# Antibody Fv design against a DUF6950 domain-containing protein

The target was a DUF6950 domain-containing protein from Hyphomicrobiales.

Target sequence: MRIKGWERELRLVVEKHIALPSAYGISDCYIIADDAVEAVTGKRMFTGARGYRTAAGAAKKLRKRGFLTVADAFAARFAEIPAMMAQRGDIGVIHQPNGDVTGGVFTGLGFFTRDGDRAVFLPCTDVARAFRVD

Starting heavy and light chains, each numbered sequentially: VH: EVQLQQSGTVLARPGASVKMSCEASGYDFTGYSAHWVKQRPGQGLEWIGAINLDIGSTSYIQKFKGKAKLTAVTSTTSVYMELSSLTNEDSAVYYCTLINADDYSQYWGQGTLVTVSA VL: EIVLTQSPVTLSVTPGDSVSLSCRASRDVSKFVHWFQQTSHESPRLLIKYASELVSGIPSRFSGSGSGTDFTLSINSVETEDFGMYFCQQLLGSTVTFGGGTKLEIK

Predicted starting complex, target first:
């Protein structure tokens, strides 16, 4: 189910988000993961899940679909896999100490996500849950 | 069929280091993770750690952090484990295993016997 | 780290008996428990993946069940080649653990 040339498309997603500031609906943990899914499969995860500009708007989009966190959204679309078995192009979440759930995508440079105002690569061993993108 | 060939028996002194190998035949192994498992005589299986062959990340159980070091060479489809500061407690058979990331299918090497004696 | 506790430690049976082996996890591991067989002096062999999925090539007398913390491997009508060690394994996050094993031996 992965499209031909998905590796290059994923690299372009990473480059795009490195160049962007953190902003809900433009470059955040859901948008990064959803852009990665589109790069890998040719399709976005859910119709109408974008179009928010704030944290409250993002949460509202999730609640309309019955999701509490981005992890619920990922689990509804893709099969959960052991985090250590994730491959490049798979998506996952990190559980922050404050209880926040942060989404991202596995890459050859680490787990790509947002940390405050910056896009970052975190150790893949920090990932709590992973999902097979295919 | 995948076959894993592990390096031969090691006789080592306390305090030494050993590096053992696990070579896969006939496969693009980047779709796998490589795991190392310790088994002392008459004992159960003890997981040491793994290297993700697609991403390159490593993971270790706490007991083996700083004790075991996993590396891989994609061009030769080989995985290595180095154990440092050997003691008598390190005398065991060490298995390598490749686990497919998609379907969880697994291939096991024949084991490498390490004997540590003064 | 997640501890897997297997029981019983040893199970003595006659060929033809049906048996169940228990594996209990110290915390919820969902369905990410796998079962292995090890006969003497051989590498372990995967029997059941994801708690209940029978691996291709494994006889249908083997089955697995459970989720969360309590898992069972069942062997319906034990055959002579089934005697040996059985291990459960969890692989949920970034580390793997094995249970201590159950020895299945001839009575």
């Amino acid at each position: 189910m992965r499209i031909k040339g998905w590796e290059r498309e994923l690299r372009l997603v990473v480059e795009k988000h490195i160049a962007l500031p953190s902003a809900y609906g433009i470059s955040d943990c859901y948008i990064i993961a959803d852009d990665a899914v589109e790069a890998v499969t040719g399709k976005r995860m859910f119709t109408g899940a974008r179009g928010y500009r704030t944290a409250a708007g993002a949460a509202k989009k999730l609640r309309k679909r019955g999701f509490l966190t981005v992890a619920d959204a990922f689990a509804a679309r893709f099969a959960e896999i052991p985090a250590m078995m994730a491959q490049r192009g798979d998506i996952g979440v990190i559980h922050q100490p404050n209880g926040d759930v942060t989404g991202g995508v596995f890459t050859g440079l680490g787990f790509f996500t947002r940390d405050g105002d910056r896009a970052v690569f975190l150790p893949c061993t920090d990932v709590a849950r992973a999902f097979r993108v295919d | 069929e995948v076959q894993l060939q592990q390096s031969g028996t090691v006789l080592a002194r306390p305090g030494a280091s050993v590096k053992m190998s696990c070579e896969a035949s006939g496969y693009d192994f980047t779709g796998y993770s490589a795991h190392w498992v310790k088994q002392r005589p008459g004992q159960g299986l003890e997981w040491i750690g793994a290297i993700n062959l697609d991403i390159g990340s490593t993971s270790y159980i706490q007991k083996f952090k700083g004790k075991a070091k996993l590396t891989a060479v994609t061009s030769t489809t080989s995985v290595y484990m180095e154990l440092s500061s050997l003691t008598n407690e390190d005398s065991a058979v060490y298995y390598c295993t490749l686990i497919n990331a998609d379907d969880y299918s697994q291939y096991w090497g024949q084991g490498t016997l390490v004997t540590v004696s003064a | 780290e997640i501890v897997l506790t297997q029981s019983p430690v040893t199970l003595s049976v006659t060929p033809g008996d049906s048996v169940s082996l228990s594996c209990r996890a110290s915390r919820d591991v969902s369905k990410f428990v796998h079962w292995f067989q090890q006969t003497s002096h051989e590498s372990p062999r995967l029997l059941i993946k994801y708690a209940s999925e029978l691996v291709s090539g494994i006889p249908s007398r083997f089955s697995g069940s459970g989720s969360g913390t309590d898992f069972t491997l069942s062997i319906n009508s034990v055959e002579t080649e089934d005697f040996g060690m059985y291990f459960c394994q969890q692989l949920l996050g970034s580390t793997v653990t094995f249970g201590g094993g159950t020895k299945l031996e001839i009575k």

Every structure and effect described here was computed, and none was measured.

Round 1. Mutating heavy alanine 101 to aspartate and light leucine 91 to isoleucine was predicted to be strongly deleterious. In the starting design, heavy Ala101 in CDR-H3 lay against target Met85 and Gln87, and its backbone hydrogen-bonded to target Arg132. Light Leu91 in CDR-L3 rested on target Pro82 and Met84. The variant could not be placed reliably on the target. A charge beside a methionine or an altered branch point may have disturbed the packing, but the two could not be separated.

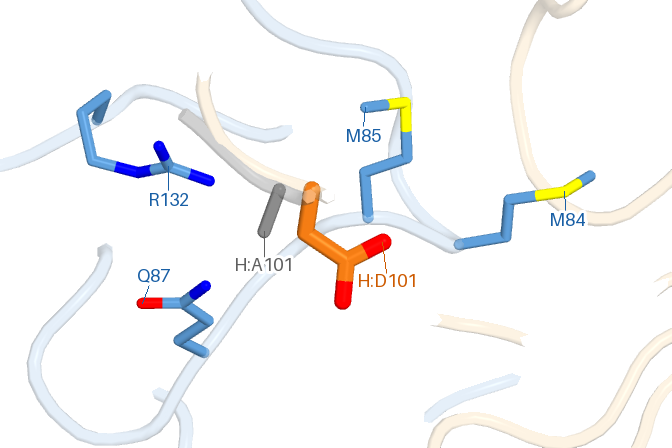
Heavy alanine 101 to aspartate near target Met84, Met85, Gln87 and Arg132, with old side chains gray, new ones orange and target residues blue in the close-ups. The close-ups each come from a single predicted structure, whose polar contacts are dashed; the text follows the consensus of the predictions, so the two can differ.

Round 2. Heavy alanine 101 to serine, heavy aspartate 102 to asparagine, light leucine 91 to threonine and light serine 94 to alanine were together predicted to be neutral. Heavy Ser101 stayed against target Met85 and hydrogen-bonded to Gln87 and Arg132, while heavy Asn102 replaced a salt bridge to Arg132 with a hydrogen bond. Light Ala94 and Tyr50 gained packing on target Thr125 and Pro82, respectively. However, light Thr91 and heavy Trp47 lost target Met84, and light residues 92 and 93 lost their backbone hydrogen bonds to the target. Gains and losses apparently cancelled, and the starting design was retained.

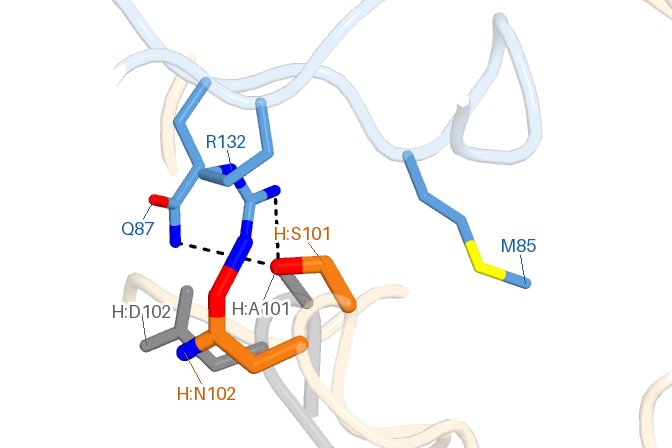
Heavy alanine 101 to serine and aspartate 102 to asparagine, with target Met85, Gln87 and Arg132.

Round 3. A variant combining heavy asparagine 52 to tyrosine, heavy serine 59 to proline, light phenylalanine 32 to methionine and light leucine 92 to glutamine was predicted to be strongly deleterious. Heavy Asn52 in CDR-H2 had hydrogen-bonded to the backbone of target Met84 and Ala86, and light Phe32 in CDR-L1 had covered target Glu80, Ile81 and Pro82. Light Leu92 had bonded to target Ala83 through its backbone, while heavy Ser59 was peripheral. No dependable complex emerged. Losing the amide, losing the phenyl ring or straining the chain with proline could each have contributed.

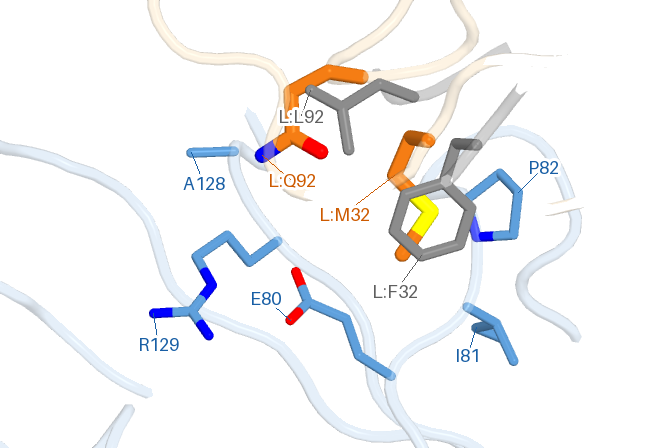
Light phenylalanine 32 to methionine and leucine 92 to glutamine, with target Glu80, Ile81, Pro82, Ala128 and Arg129.

Round 4. Heavy serine 57 to glycine, paired with light glycine 93 to glutamine, was predicted to be strongly deleterious. Heavy position 57 in CDR-H2 lost its faint touch on target Cys124. Light Gln93 kept the backbone hydrogen bond to target Met84, added one to Ala83 and packed on Ala128, although light Leu92 gave up its own bond to Ala83. Heavy Ile55 shifted from target Phe106 toward Arg88. These modest exchanges did not explain so large a drop.

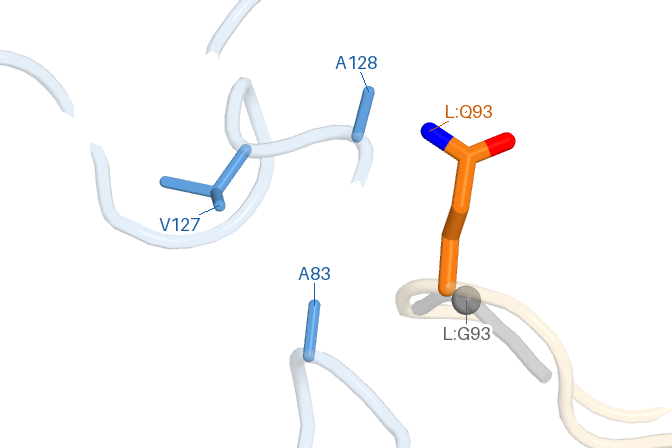
Light glycine 93 to glutamine, with target Ala83, Val127 and Ala128.

Round 5. Changing heavy glycine 31 to asparagine, heavy serine 57 to aspartate, light phenylalanine 32 to tyrosine and light serine 94 to glutamate was predicted to be strongly deleterious. Of the original residues, only light Phe32 had made substantial contact, along target Glu80 to Pro82. The variant's position on the target was uncertain. A hydroxyl on that ring or new negative charges near target Cys124 and Thr125 might have been poorly accommodated.

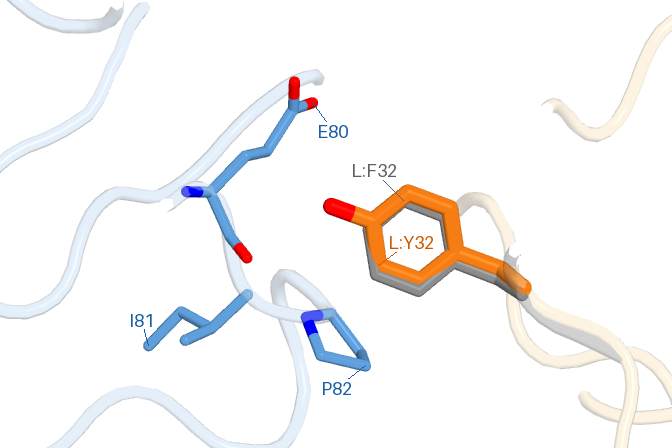
Light phenylalanine 32 to tyrosine, overlaid on the earlier design's pose, with target Glu80, Ile81 and Pro82.

Round 6. Heavy serine 33 to isoleucine and heavy aspartate 54 to methionine were jointly predicted to be deleterious. Heavy Ile33 in CDR-H1 turned a glancing contact with target Met85 into packing. Heavy Met54 in CDR-H2 still lay against target Gln87 and bonded to Arg88 through its own backbone, but lacked the aspartate's salt bridge and side-chain hydrogen bond to that arginine. Elsewhere, heavy Asp102 reached target Gln87 and light Tyr50 reached Pro82. The lost polar contacts may have outweighed these gains, or the isoleucine may have fitted poorly.

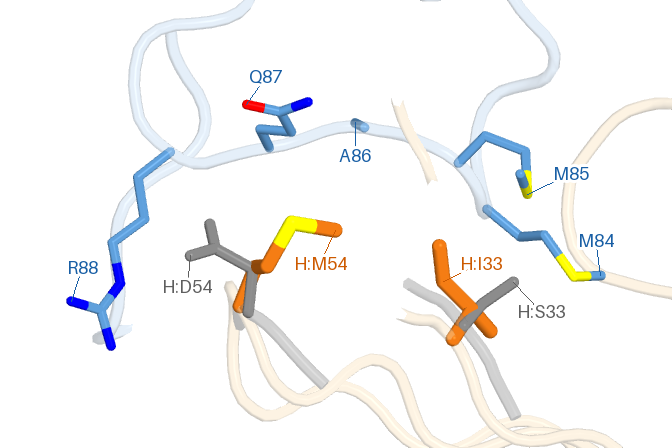
Heavy aspartate 54 to methionine and serine 33 to isoleucine, with target Met84, Met85, Ala86, Gln87 and Arg88.

Round 7. On its own, heavy asparagine 52 to aspartate was predicted to be strongly deleterious. The hydrogen bonds to the backbone of target Met84 and Ala86 gave way to a complex that could not be modelled with confidence. Aspartate has nearly the same shape as asparagine, but its charged side chain cannot donate a hydrogen bond. The site therefore probably needed a neutral donor of this size, which would also fit the tyrosine result in round 3.

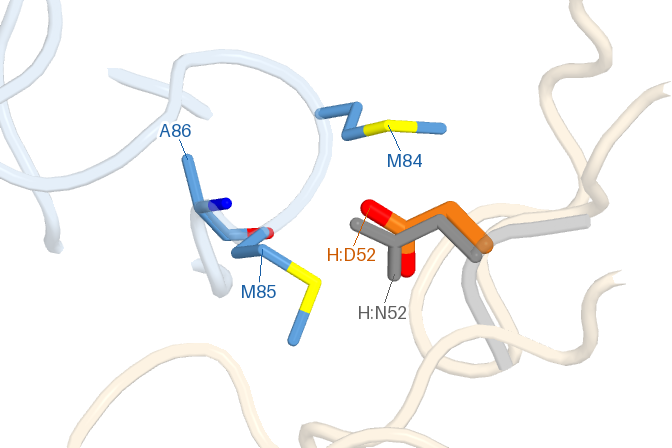
Heavy asparagine 52 to aspartate, overlaid on the earlier design's pose, with target Met84, Met85 and Ala86.

Round 8. The single mutation of heavy serine 57 to glycine was predicted to be strongly deleterious, enough to account for round 4 without the light-chain mutation. Only a marginal contact with target Cys124 disappeared, which hardly explained the result. The serine may instead have supported the shape of CDR-H2, which carried heavy residues 52, 54 and 55 to the target.

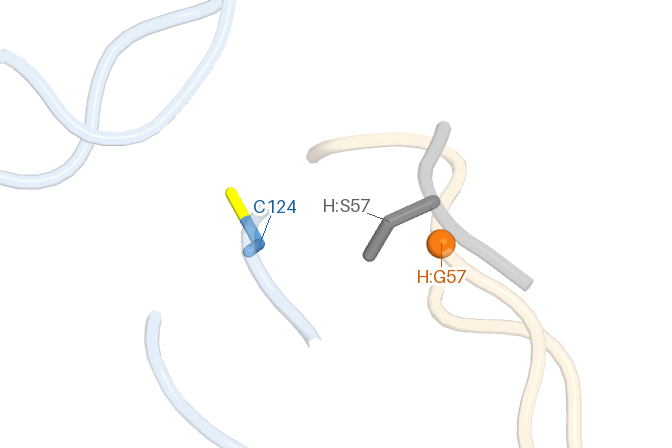
Heavy serine 57 to glycine, with target Cys124.

Round 9. Heavy aspartate 54 to asparagine together with light serine 94 to asparagine was predicted to be beneficial, and the variant became the best design so far. Light Ser94 had only grazed the target, whereas Asn94 packed on target Thr125 and hydrogen-bonded to the backbone of Thr125 and Val127. Heavy Asn54 lost the salt bridge but still packed on target Gln87 and bonded to the Arg88 backbone. Light Phe32 slipped off target Glu80. The new CDR-L3 contacts were a plausible source of the gain, though neither mutation was tested alone. Evidently a charge at heavy 54 was dispensable here.

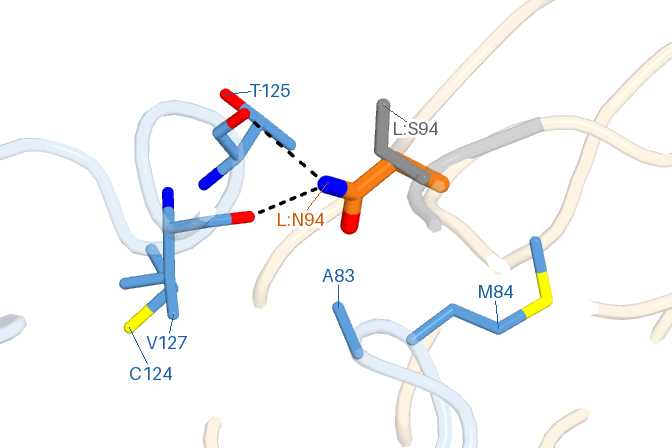
Light serine 94 to asparagine, with target Ala83, Met84, Cys124, Thr125 and Val127.

Round 10. Mutating heavy isoleucine 55 to leucine was predicted to be beneficial and gave the next best design so far. In the round 9 design, the isoleucine had touched target Gln87, Arg88 and Cys124. Leucine kept these contacts and also reached Ala86 and Phe106. Moving the branch farther from the backbone probably let an equally large hydrophobic side chain fill this patch more closely.

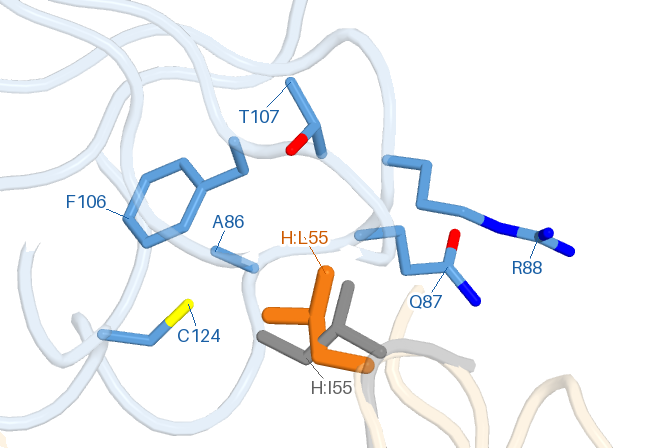
Heavy isoleucine 55 to leucine, with target Ala86, Gln87, Arg88, Phe106, Thr107 and Cys124.

Round 11. Relative to the round 10 design, heavy leucine 55 to asparagine with light leucine 92 to tryptophan was predicted to be strongly deleterious. Heavy Asn55 exchanged the leucine's broad packing for a hydrogen bond to the backbone of target Ala86. Light Trp92 lay against target Glu80 but lost the backbone bond to Ala83. Either change could have weakened the modelled interface, and both were dropped.

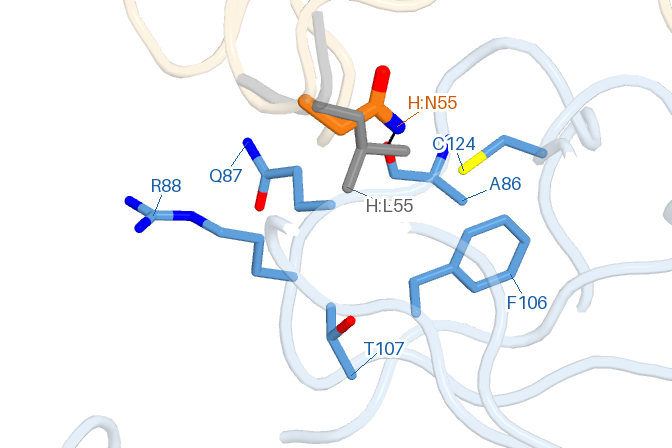
Heavy leucine 55 to asparagine, with target Ala86, Gln87, Arg88, Phe106, Thr107 and Cys124.

Round 12. The combination of heavy histidine 35 to asparagine, heavy serine 57 to arginine, light phenylalanine 32 to tyrosine and light asparagine 94 to valine was predicted to be strongly deleterious. Heavy His35 had packed on target Met84 and light Phe32 on Pro82, and valine could not reproduce the side-chain hydrogen bonds from light Asn94 to target Thr125 and Val127. No reliable binding mode was found. As in round 5, heavy Ser57 and light Phe32 were both replaced, but no single cause could be assigned.

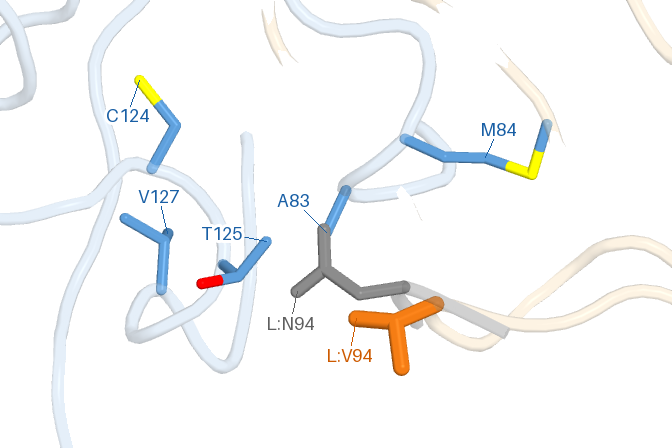
Light asparagine 94 to valine, with target Ala83, Met84, Cys124, Thr125 and Val127.

Round 13. Heavy glycine 31 to glutamate, heavy alanine 101 to leucine, light leucine 92 to lysine and light glycine 93 to aspartate were together predicted to be beneficial, and all were carried forward. Heavy Leu101 kept the alanine's contacts with target Met85, Gln87 and Arg132, perhaps with more nonpolar surface buried. Heavy Glu31 made no lasting contact, and light Lys92 and Asp93 lost the backbone bonds to target Ala83 and Met84. Meanwhile, heavy Asn54 gained a bond from its own backbone to target Arg88, heavy Asp102 bonded to Gln87, and light Phe32 regained Glu80. The benefit may have reflected a small resettling of the interface and could not be credited to any one mutation.

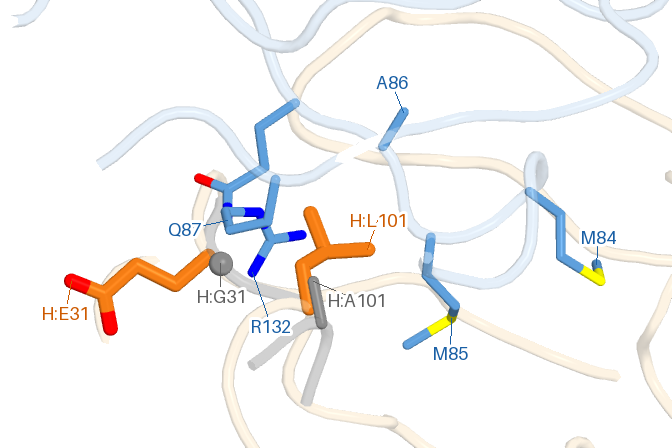
Heavy alanine 101 to leucine and glycine 31 to glutamate, with target Met84, Met85, Ala86, Gln87 and Arg132.

Round 14. Applied alone to the round 13 design, heavy leucine 55 to asparagine was predicted to be deleterious. The asparagine hydrogen-bonded to the backbone of target Ala86 and kept contact with Cys124, but no longer packed on Ala86, Gln87, Arg88 or Phe106. Light Leu91 also lost target Met84 and Met85. A hydrogen bond was apparently a poor substitute for hydrophobic filling here. The drop was smaller than in round 11, which could reflect either the tryptophan in that round or the different parent design.

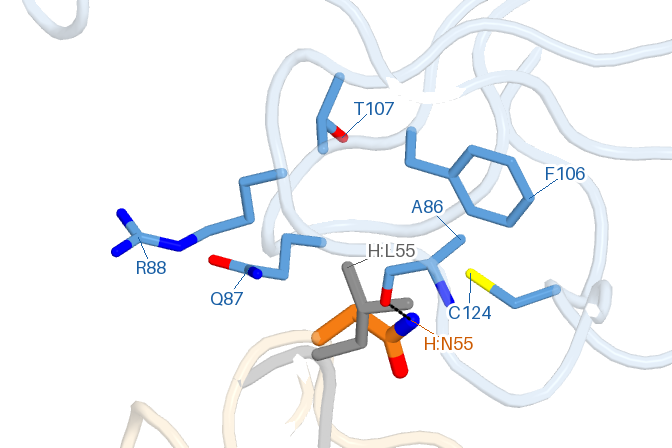
Heavy leucine 55 to asparagine, with target Ala86, Gln87, Arg88, Phe106, Thr107 and Cys124.

The round 13 design was the best overall, with a confidently modelled interface and a large predicted improvement over the start. It carried heavy Glu31, Asn54, Leu55 and Leu101, and light Lys92, Asp93 and Asn94.

Final sequences: VH: EVQLQQSGTVLARPGASVKMSCEASGYDFTEYSAHWVKQRPGQGLEWIGAINLNLGSTSYIQKFKGKAKLTAVTSTTSVYMELSSLTNEDSAVYYCTLINLDDYSQYWGQGTLVTVSA VL: EIVLTQSPVTLSVTPGDSVSLSCRASRDVSKFVHWFQQTSHESPRLLIKYASELVSGIPSRFSGSGSGTDFTLSINSVETEDFGMYFCQQLKDNTVTFGGGTKLEIK

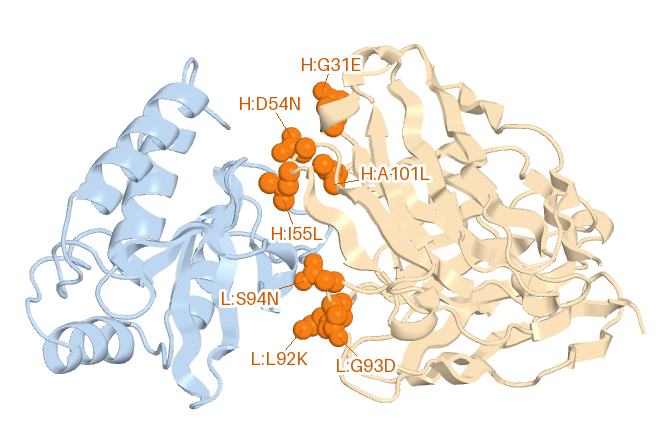
The whole final complex, with the target pale blue, the binder pale orange and side chains that differ from the start as orange spheres.

The predictions favored a binder that covered the nonpolar side chains of the target loop from Glu80 to Arg88 and hydrogen-bonded to its exposed backbone. Aromatic and aliphatic residues supplied the cover: light Phe32, Tyr50 and Leu91 on target Pro82; heavy His35 and Trp47 with light Leu91 and Val96 on Met84; and heavy Ile99, Leu101 and Tyr104 with light Leu91 on Met85. At heavy 55, facing target Phe106 and Cys124, leucine was preferred to both isoleucine and asparagine.

Neutral amides suited the target backbone, most clearly at heavy 52 and, on the evidence of a paired mutation, at heavy 54 and light 94. Heavy Asp102 supplied a salt bridge to target Arg132, though its necessity was not established. The clearest changes to avoid were aspartate at heavy 52, asparagine at heavy 55 and glycine at heavy 57, where serine was favored despite its minimal contact. Replacing light Phe32 or placing aspartate at heavy 101 also warranted caution, although these appeared only in combinations predicted to be deleterious.